The target was the AbrB/MazE/SpoVT family DNA-binding domain-containing protein from Metabacillus idriensis.

Target sequence: MLRFIKEVKLRKNGQILIPSEVRNEFNLKIGNIVKILSEDNSIILTKDKDLKLENESVISQRGSVSIPIEIRKIKKLSENMIFQMGVDKDRKRIYLVPKL

Starting minibinder sequence: MMTEQQRKALEQQIGVIRSFGRDAGRSEAEIDELIEKLKNSPDLNAEVKRILLQLDAEQRRRAQ

Folding the sequences together gives this model.
């Protein structure tokens, strides 16, 4: 079931904090690799190992992931942009839906 | 008046609706109707969430 949890901000270095409640729900630990998908007009974070050849980011000690610069350029993402974070545990996906 | 960044964000919201709508089995006309509802909403950010939650619920019912 899709649920909207929190708003998250794109930080100056291209990082997005994954809130601790979301990390706990998805069993995401510091140092884990998260795949970033951008093909569906949204930014999707997933741990799905079957997705080869996708952009990857390592969860930092603060619980953040970097959005790859290529994605930030293509989607015209800038510092302080706000996303509405949606989560779907059944599909093991985290969605970043831009806020106006 | 919308900025270029706001227009891009709206385009992304619309694209997400199309993706979820197709997964839920909605026709293109029904999806266009949802997009018009978004564009006419006084609170675009709340409306996009409402639409996505609705489409997710429909997709789950179809998958049963």
């Amino acid at each position: 079931m899709l649920r909207f949890i929190k708003e998250v901000k794109l930080r100056k270095n291209g990082q997005i904090l994954i809130p601790s409640e979301v990390r706990n729900e998805f069993n995401l630990k510091i140092g884990n690799i998260v795949k970033i998908l951008s093909e569906d007009n949204s930014i999707i974070l997933t741990k799905d190992k079957d997705l080869k050849l996708e952009n990857e980011s390592v969860i930092s000690q603060r619980g953040s992931v970097s959005i790859p610069i290529e994605i930030r350029k293509i989607k015209k993402l800038s510092e302080n942009m706000i996303f509405q974070m949606g989560v779907d545990k059944d599909r093991k996906r985290i969605y970043l839906v831009p806020k106006l | 008046m919308m900025t270029e960044q706001q227009r891009k964000a709206l385009e992304q919201q619309i694209g997400v609706i199309r993706s979820f709508g197709r997964d839920a089995g909605r026709s293109e006309a029904e999806i266009d109707e949802l997009i018009e509802k978004l564009k006419n909403s006084p609170d675009l950010n709340a409306e996009v969430k409402r639409i996505l939650l609705q489409l997710d619920a429909e997709q789950r019912r179809r998958a049963q």

All structures and outcomes described here were computed, and they remain predictions that no measurement has verified.

The first step combined F20R/L53M. Phe20, in the binder's first helix, lay against the target's Leu2 and Tyr95, while Leu53, in the third helix, met the target's Leu2 and Phe4. With both replacements, modelled binding dropped steeply, and the starting design remained the running best. The variant could not be placed reliably on the target. A charged arginine probably suited this hydrophobic patch poorly, although the effects of the two replacements could not be separated.

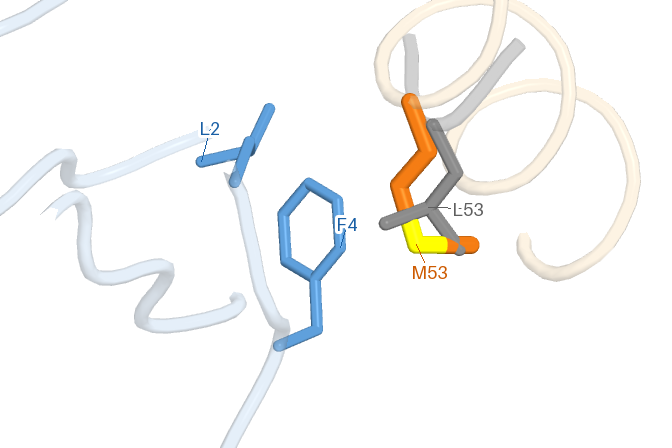
L53M beside the target's Leu2 and Phe4, with the old side chain in gray, the new one in orange and target residues in blue. These views use one predicted model apiece and draw its polar contacts as dashes; the text goes by what most predictions agree on, which may be fewer bonds.

The next step, F20M, changed only the ring that touched the target's Leu2 and Tyr95. Against the running best, it likely lost on binding by a wide margin, and it was discarded. Again no dependable binding arrangement emerged. Methionine is hydrophobic too, so that property alone appeared insufficient; a flexible, unbranched chain may have fitted this site badly.

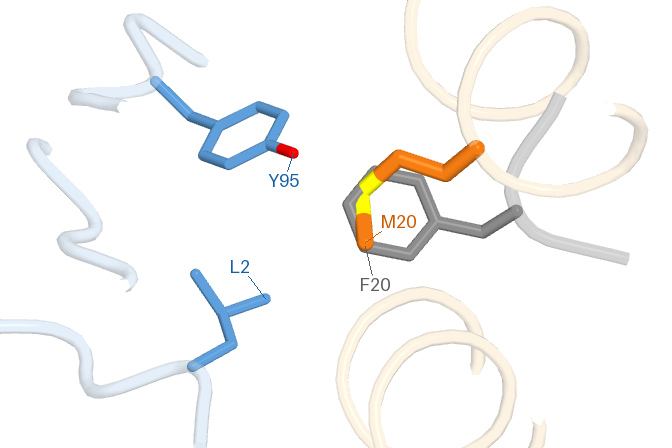
F20M with the target's Leu2 and Tyr95.

Q12L/Q59Y altered both contacting helices. The binder's Gln12 had hydrogen-bonded to the backbone of target Lys75 and touched Pro98, and its Gln59 had hydrogen-bonded to target Arg91. Here the pair raised predicted binding and became the running best. Leu12 nestled among the target's Asn41, Lys75 and Pro98, Tyr59 rested against Arg91, and binder Arg22 gained a salt bridge to target Asp40. Burying nonpolar surface may have repaid the lost hydrogen bonds, but neither replacement could be credited individually.

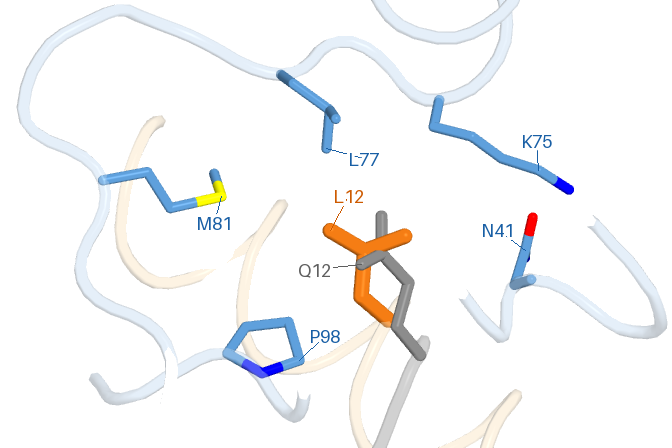
Q12L among the target's Asn41, Lys75, Leu77, Met81 and Pro98.

F20L returned to the phenylalanine lying against the target's Leu2 and Tyr95. With it in place, the binder was predicted to outperform the running best, and the replacement was kept. Leu20 retained only the Tyr95 contact, but new interactions appeared along the helix: binder Glu11 made a backbone hydrogen bond with target Asn41, Val16 reached target Val97, and Asp23 paired with target Arg93. A compact, branched side chain may have let the helix settle better while still covering the tyrosine. Methionine had been tested before Q12L/Q59Y was adopted, so the comparison between the two was imperfect.

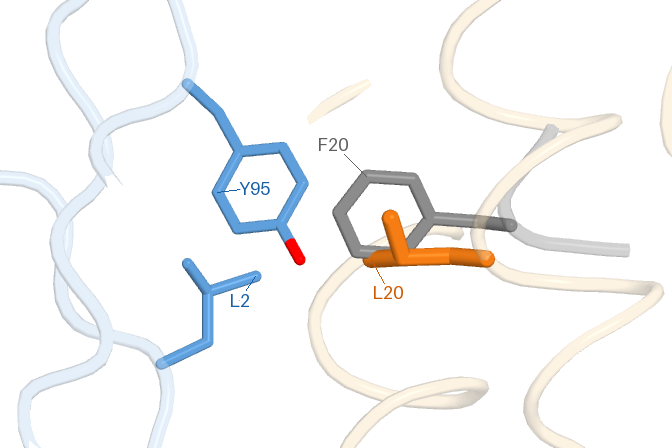
F20L with the target's Leu2 and Tyr95.

Q5K replaced a glutamine near the start of the first helix that by then only grazed the target's Ser78 and Met81. Compared with the running best, it was predicted to preserve affinity, and it was not adopted. Lys5 merely brushed Ser78, so the added charge apparently found no useful partner.

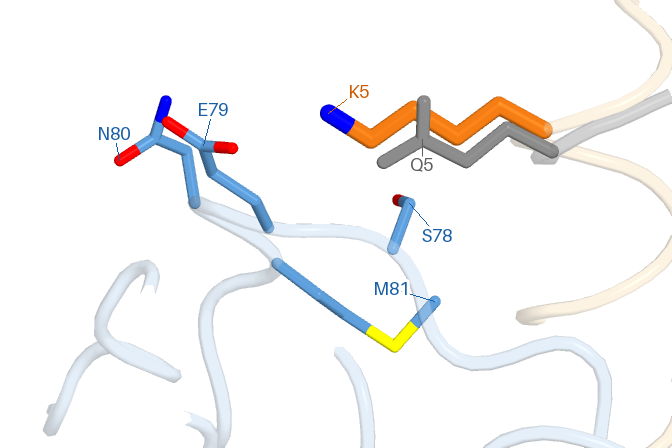
Q5K near the target's Ser78, Glu79, Asn80 and Met81.

N45D put a charge in the third helix, where Asn45 touched the target's Lys99 and Leu100 and made hydrogen bonds involving the backbone with Gln84 and Leu100. Binding held steady in the model, and asparagine stayed. Asp45 kept both bonds and the Lys99 contact but no longer leaned on Leu100, while binder Ala9 and Gln13 gained contact with target Pro98. The similar shapes of the two side chains probably made the exchange easy.

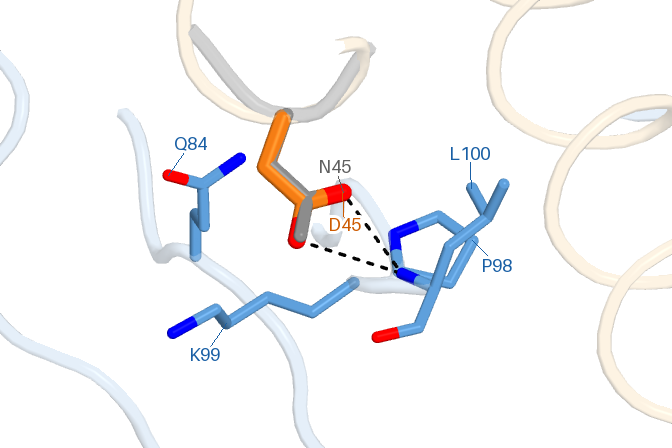
N45D with the target's Gln84, Pro98, Lys99 and Leu100.

The following step was Q13K/R60W. The binder's Gln13 had hydrogen-bonded to the backbone of target Pro98, and its Arg60 had touched target Met1. Against the running best, the pair likely lost heavily on binding, and it was set aside. Lys13 kept the bond and pressed against Pro98, and Trp60 spread over the target's Met1, Asp90 and Arg91. However, binder Leu44 lost its contact with target Leu100, and Asn45 lost its bonds to Gln84 and Leu100. Either replacement might have shifted the third helix, giving up established interactions in exchange for new ones.

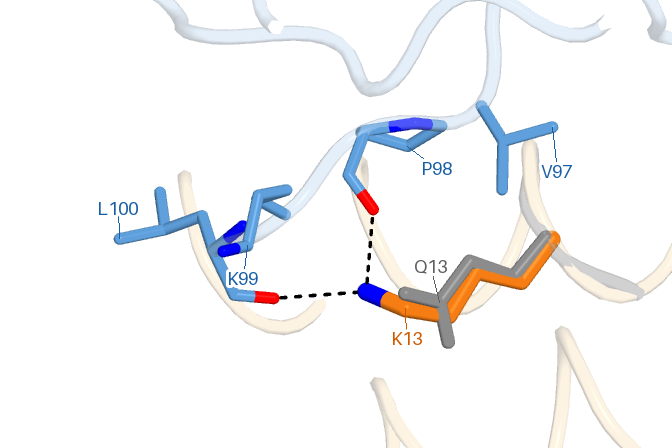
Q13K beside the target's Val97, Pro98, Lys99 and Leu100.

D23E lengthened the acidic binder residue that formed salt bridges with the target's Arg91 and Arg93. Here computed binding stayed level, and aspartate was retained. Glu23 made the same bridges, suggesting that the flexible arginines could accommodate either length.

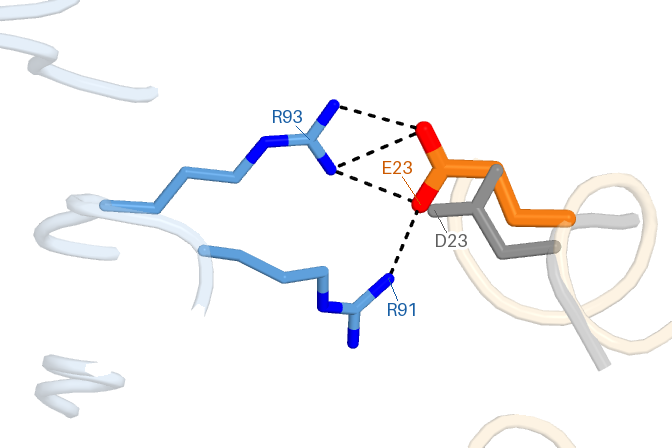
D23E with the target's Arg91 and Arg93.

K8A shortened a first-helix lysine that lay against the target's Lys76. With alanine in place, the binder was predicted to outperform the running best, which it then replaced. Ala8 still touched Lys76, and its neighbors gained contacts: Ala9 with target Pro98, Leu10 with target Leu100, and Leu12 with target Ile43. Removing a long, positive side chain from beside a target lysine plausibly eased repulsion and crowding. Alanine also tends to stabilize helices.

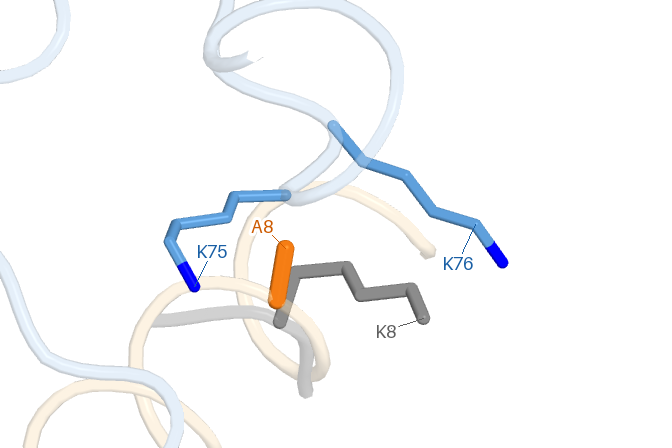
K8A next to the target's Lys75 and Lys76.

E11L/D56F exchanged two acidic residues for hydrophobic ones. The binder's Glu11 made a backbone hydrogen bond with target Asn41. Its Asp56 touched the target's Met1 and Leu2 and hydrogen-bonded to the Leu2 backbone, but sat near the like-charged Asp88. Compared with the running best, the pair was predicted to reduce affinity sharply and was rejected. Leu11 preserved the Asn41 bond, whereas Phe56 contacted Met1, Leu2 and Asp88 without bonding to the backbone. That lost bond may have mattered more than the relief of repulsion, though a cost from E11L could not be excluded.

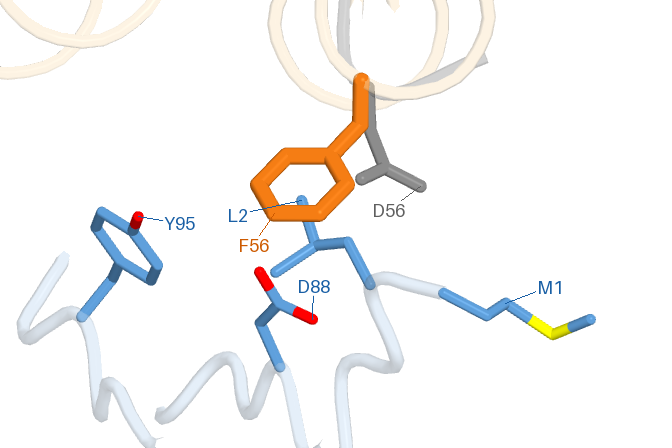
D56F among the target's Met1, Leu2, Asp88 and Tyr95.

N45D was then tried in the design carrying Ala8, where Asn45 touched target Lys99 and hydrogen-bonded to the Leu100 backbone. Modelled binding held steady, leaving the running best unchanged. Asp45 kept those interactions and added a backbone hydrogen bond with target Gln84, while binder Leu10 lost touch with Leu100. These small changes may have offset each other.

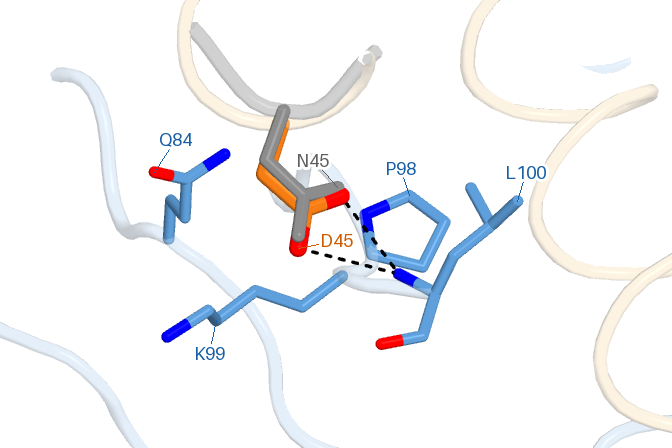
N45D in the Ala8 design, with the target's Gln84, Pro98, Lys99 and Leu100.

E11K/L52R introduced positive charges into both helices. The binder's Glu11 had its backbone bond with target Asn41, and its Leu52 lay over Phe4 and Val97 on the target's strands. Against the running best, the pair likely lost badly on binding and was dropped. Its position on the target was too uncertain for contacts to be assigned. Arginine on a nonpolar patch was a plausible cause, but the charge reversal at position 11 might also have contributed.

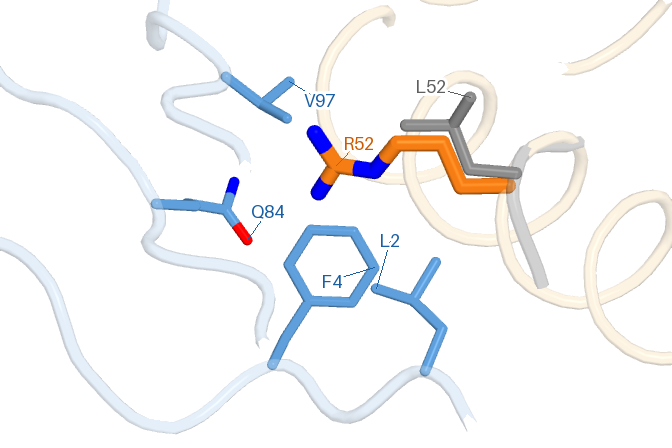
L52R overlaid on the earlier design's pose, with the target's Leu2, Phe4, Gln84 and Val97.

L10I moved the branch point of a binder side chain that touched target Leu100. Here predicted binding was essentially unchanged, and leucine stayed. Ile10 kept the contact, and binder Asn45 also reached Leu100. Meanwhile Ala9 lost its contact with target Leu100, Gln13 its packing against Pro98, and Lys49 its hydrogen bond to Gln84. Either branched hydrophobic residue seemed adequate.

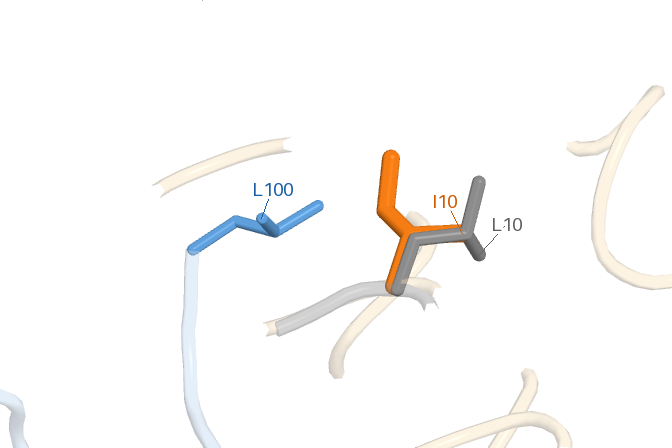
L10I beside the target's Leu100.

E4L replaced a glutamate near the binder's N-terminus that only skimmed target Lys76. With leucine in place, the binder matched the running best in the model, and the change was not kept. Leu4 formed no lasting contact with the target, probably because it lay beyond the interface's edge.

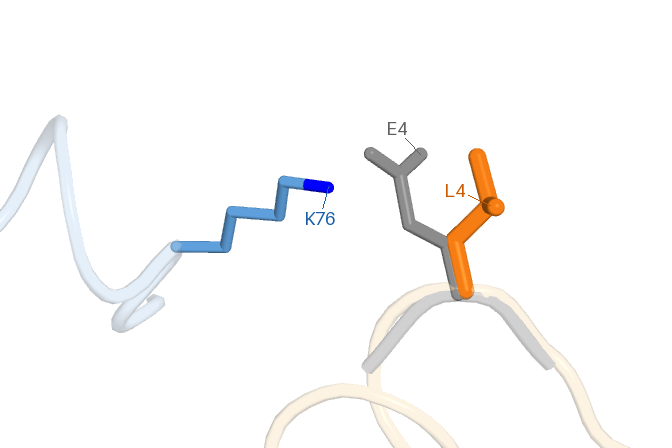
E4L near the target's Lys76.

A9M enlarged a small binder residue resting against the target's Pro98 and Leu100. Compared with the running best, it was predicted to preserve affinity, so alanine remained. Met9 additionally reached target Met81, and binder Glu4 and Gln5 made polar contacts with target Lys76. In exchange, Gln5 lost its hydrogen bond to target Ser78, and Leu10 and Leu12 parted from Leu100 and Ile43, respectively. The extra bulk seemed to redistribute contacts without a net benefit.

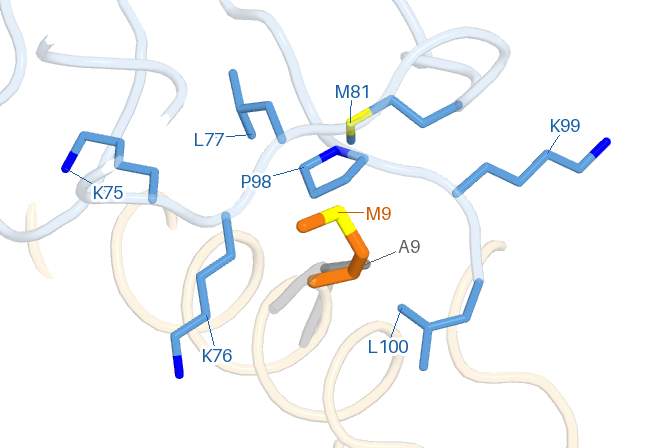
A9M with the target's Lys75, Lys76, Leu77, Met81, Pro98, Lys99 and Leu100.

R18K changed a first-helix arginine that had only marginal contact with target Asp40. Computed binding held steady, and arginine was retained. Lys18 did not engage the target consistently, so there had apparently been little to lose.

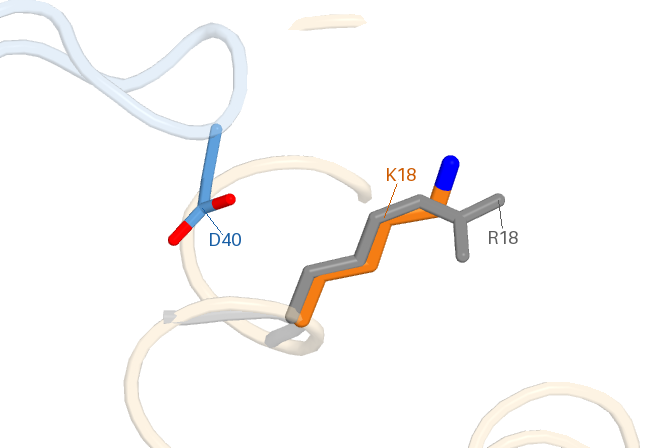
R18K near the target's Asp40.

S19K extended a binder serine that lightly touched the target's Asp40, Ser42 and Ile44. Against the running best, it likely tied on binding, and it was not carried forward. Lys19 formed a salt bridge with target Glu39 and lay along Ile44, but it also approached the positive Arg93. Attraction and repulsion may have roughly cancelled.

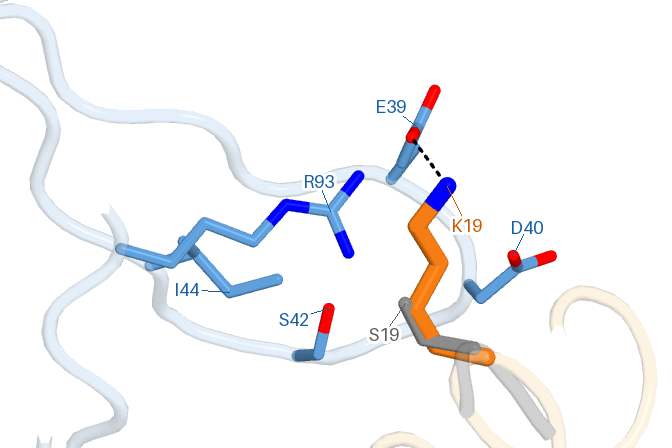
S19K among the target's Glu39, Asp40, Ser42, Ile44 and Arg93.

M2R replaced a methionine in the binder's N-terminal loop that scarcely reached target Leu100. Here predicted binding stayed about the same, and methionine was kept. Arg2 made equally faint contact, as might be expected of a peripheral residue.

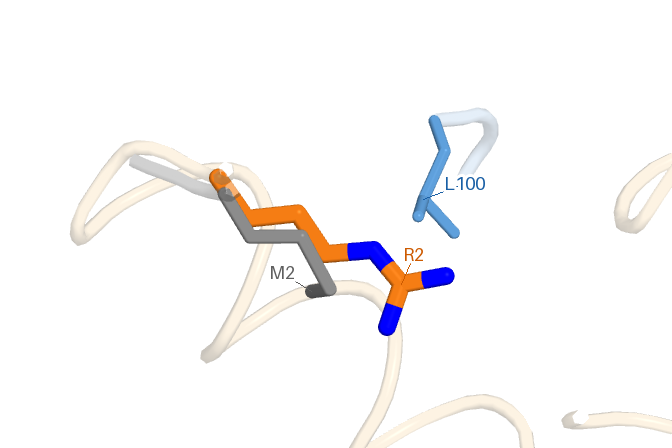
M2R near the target's Leu100.

The best design overall therefore carried K8A/Q12L/F20L/Q59Y. It was predicted to bind far better than the starting design, with a confidently modelled interface.

Final sequence: MMTEQQRAALELQIGVIRSLGRDAGRSEAEIDELIEKLKNSPDLNAEVKRILLQLDAEYRRRAQ

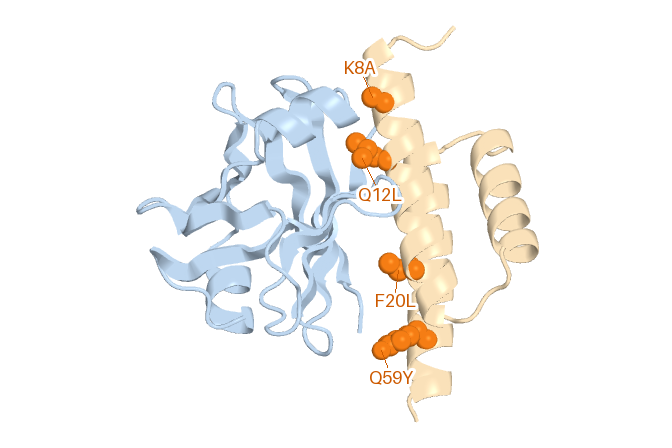
The final complex, with the target in pale blue, the binder in pale orange and the side chains that differ from the start as orange spheres.

Taken together, the predictions favored a binder whose first and third helices covered the target's nonpolar surface with well-fitted side chains. In the first helix, leucine suited position 20, against target Tyr95, and alanine suited position 8, beside target Lys76. Leu12, between the target's Ile43, Lys75 and Pro98, was favored jointly with Tyr59 against Arg91. Binder residues 9, 10, 16, 44 and 48 covered the target's Val97, Pro98 and Leu100, with alanine or methionine acceptable at 9 and leucine or isoleucine at 10. Leu52 and Leu53 completed the layer over target Leu2 and Phe4.

Around this layer, the favored design kept polar groups that had specific partners. Gln13, Asn45 and Asp56 hydrogen-bonded to the target backbone at Pro98, Leu100 and Leu2, respectively, and aspartate served equally well at 45. Arg22 paired with target Asp40, and either acidic residue at 23 paired with target Arg91 and Arg93.

The predictions argued against methionine at 20 and lysine at 8. Arginine at 20 or 52, phenylalanine at 56, and lysine at 13 with tryptophan at 60 also warranted caution, although each appeared only in a paired replacement, as did both changes to Glu11. The replacements tried at the peripheral positions 2, 4, 5, 18 and 19 offered no predicted gain.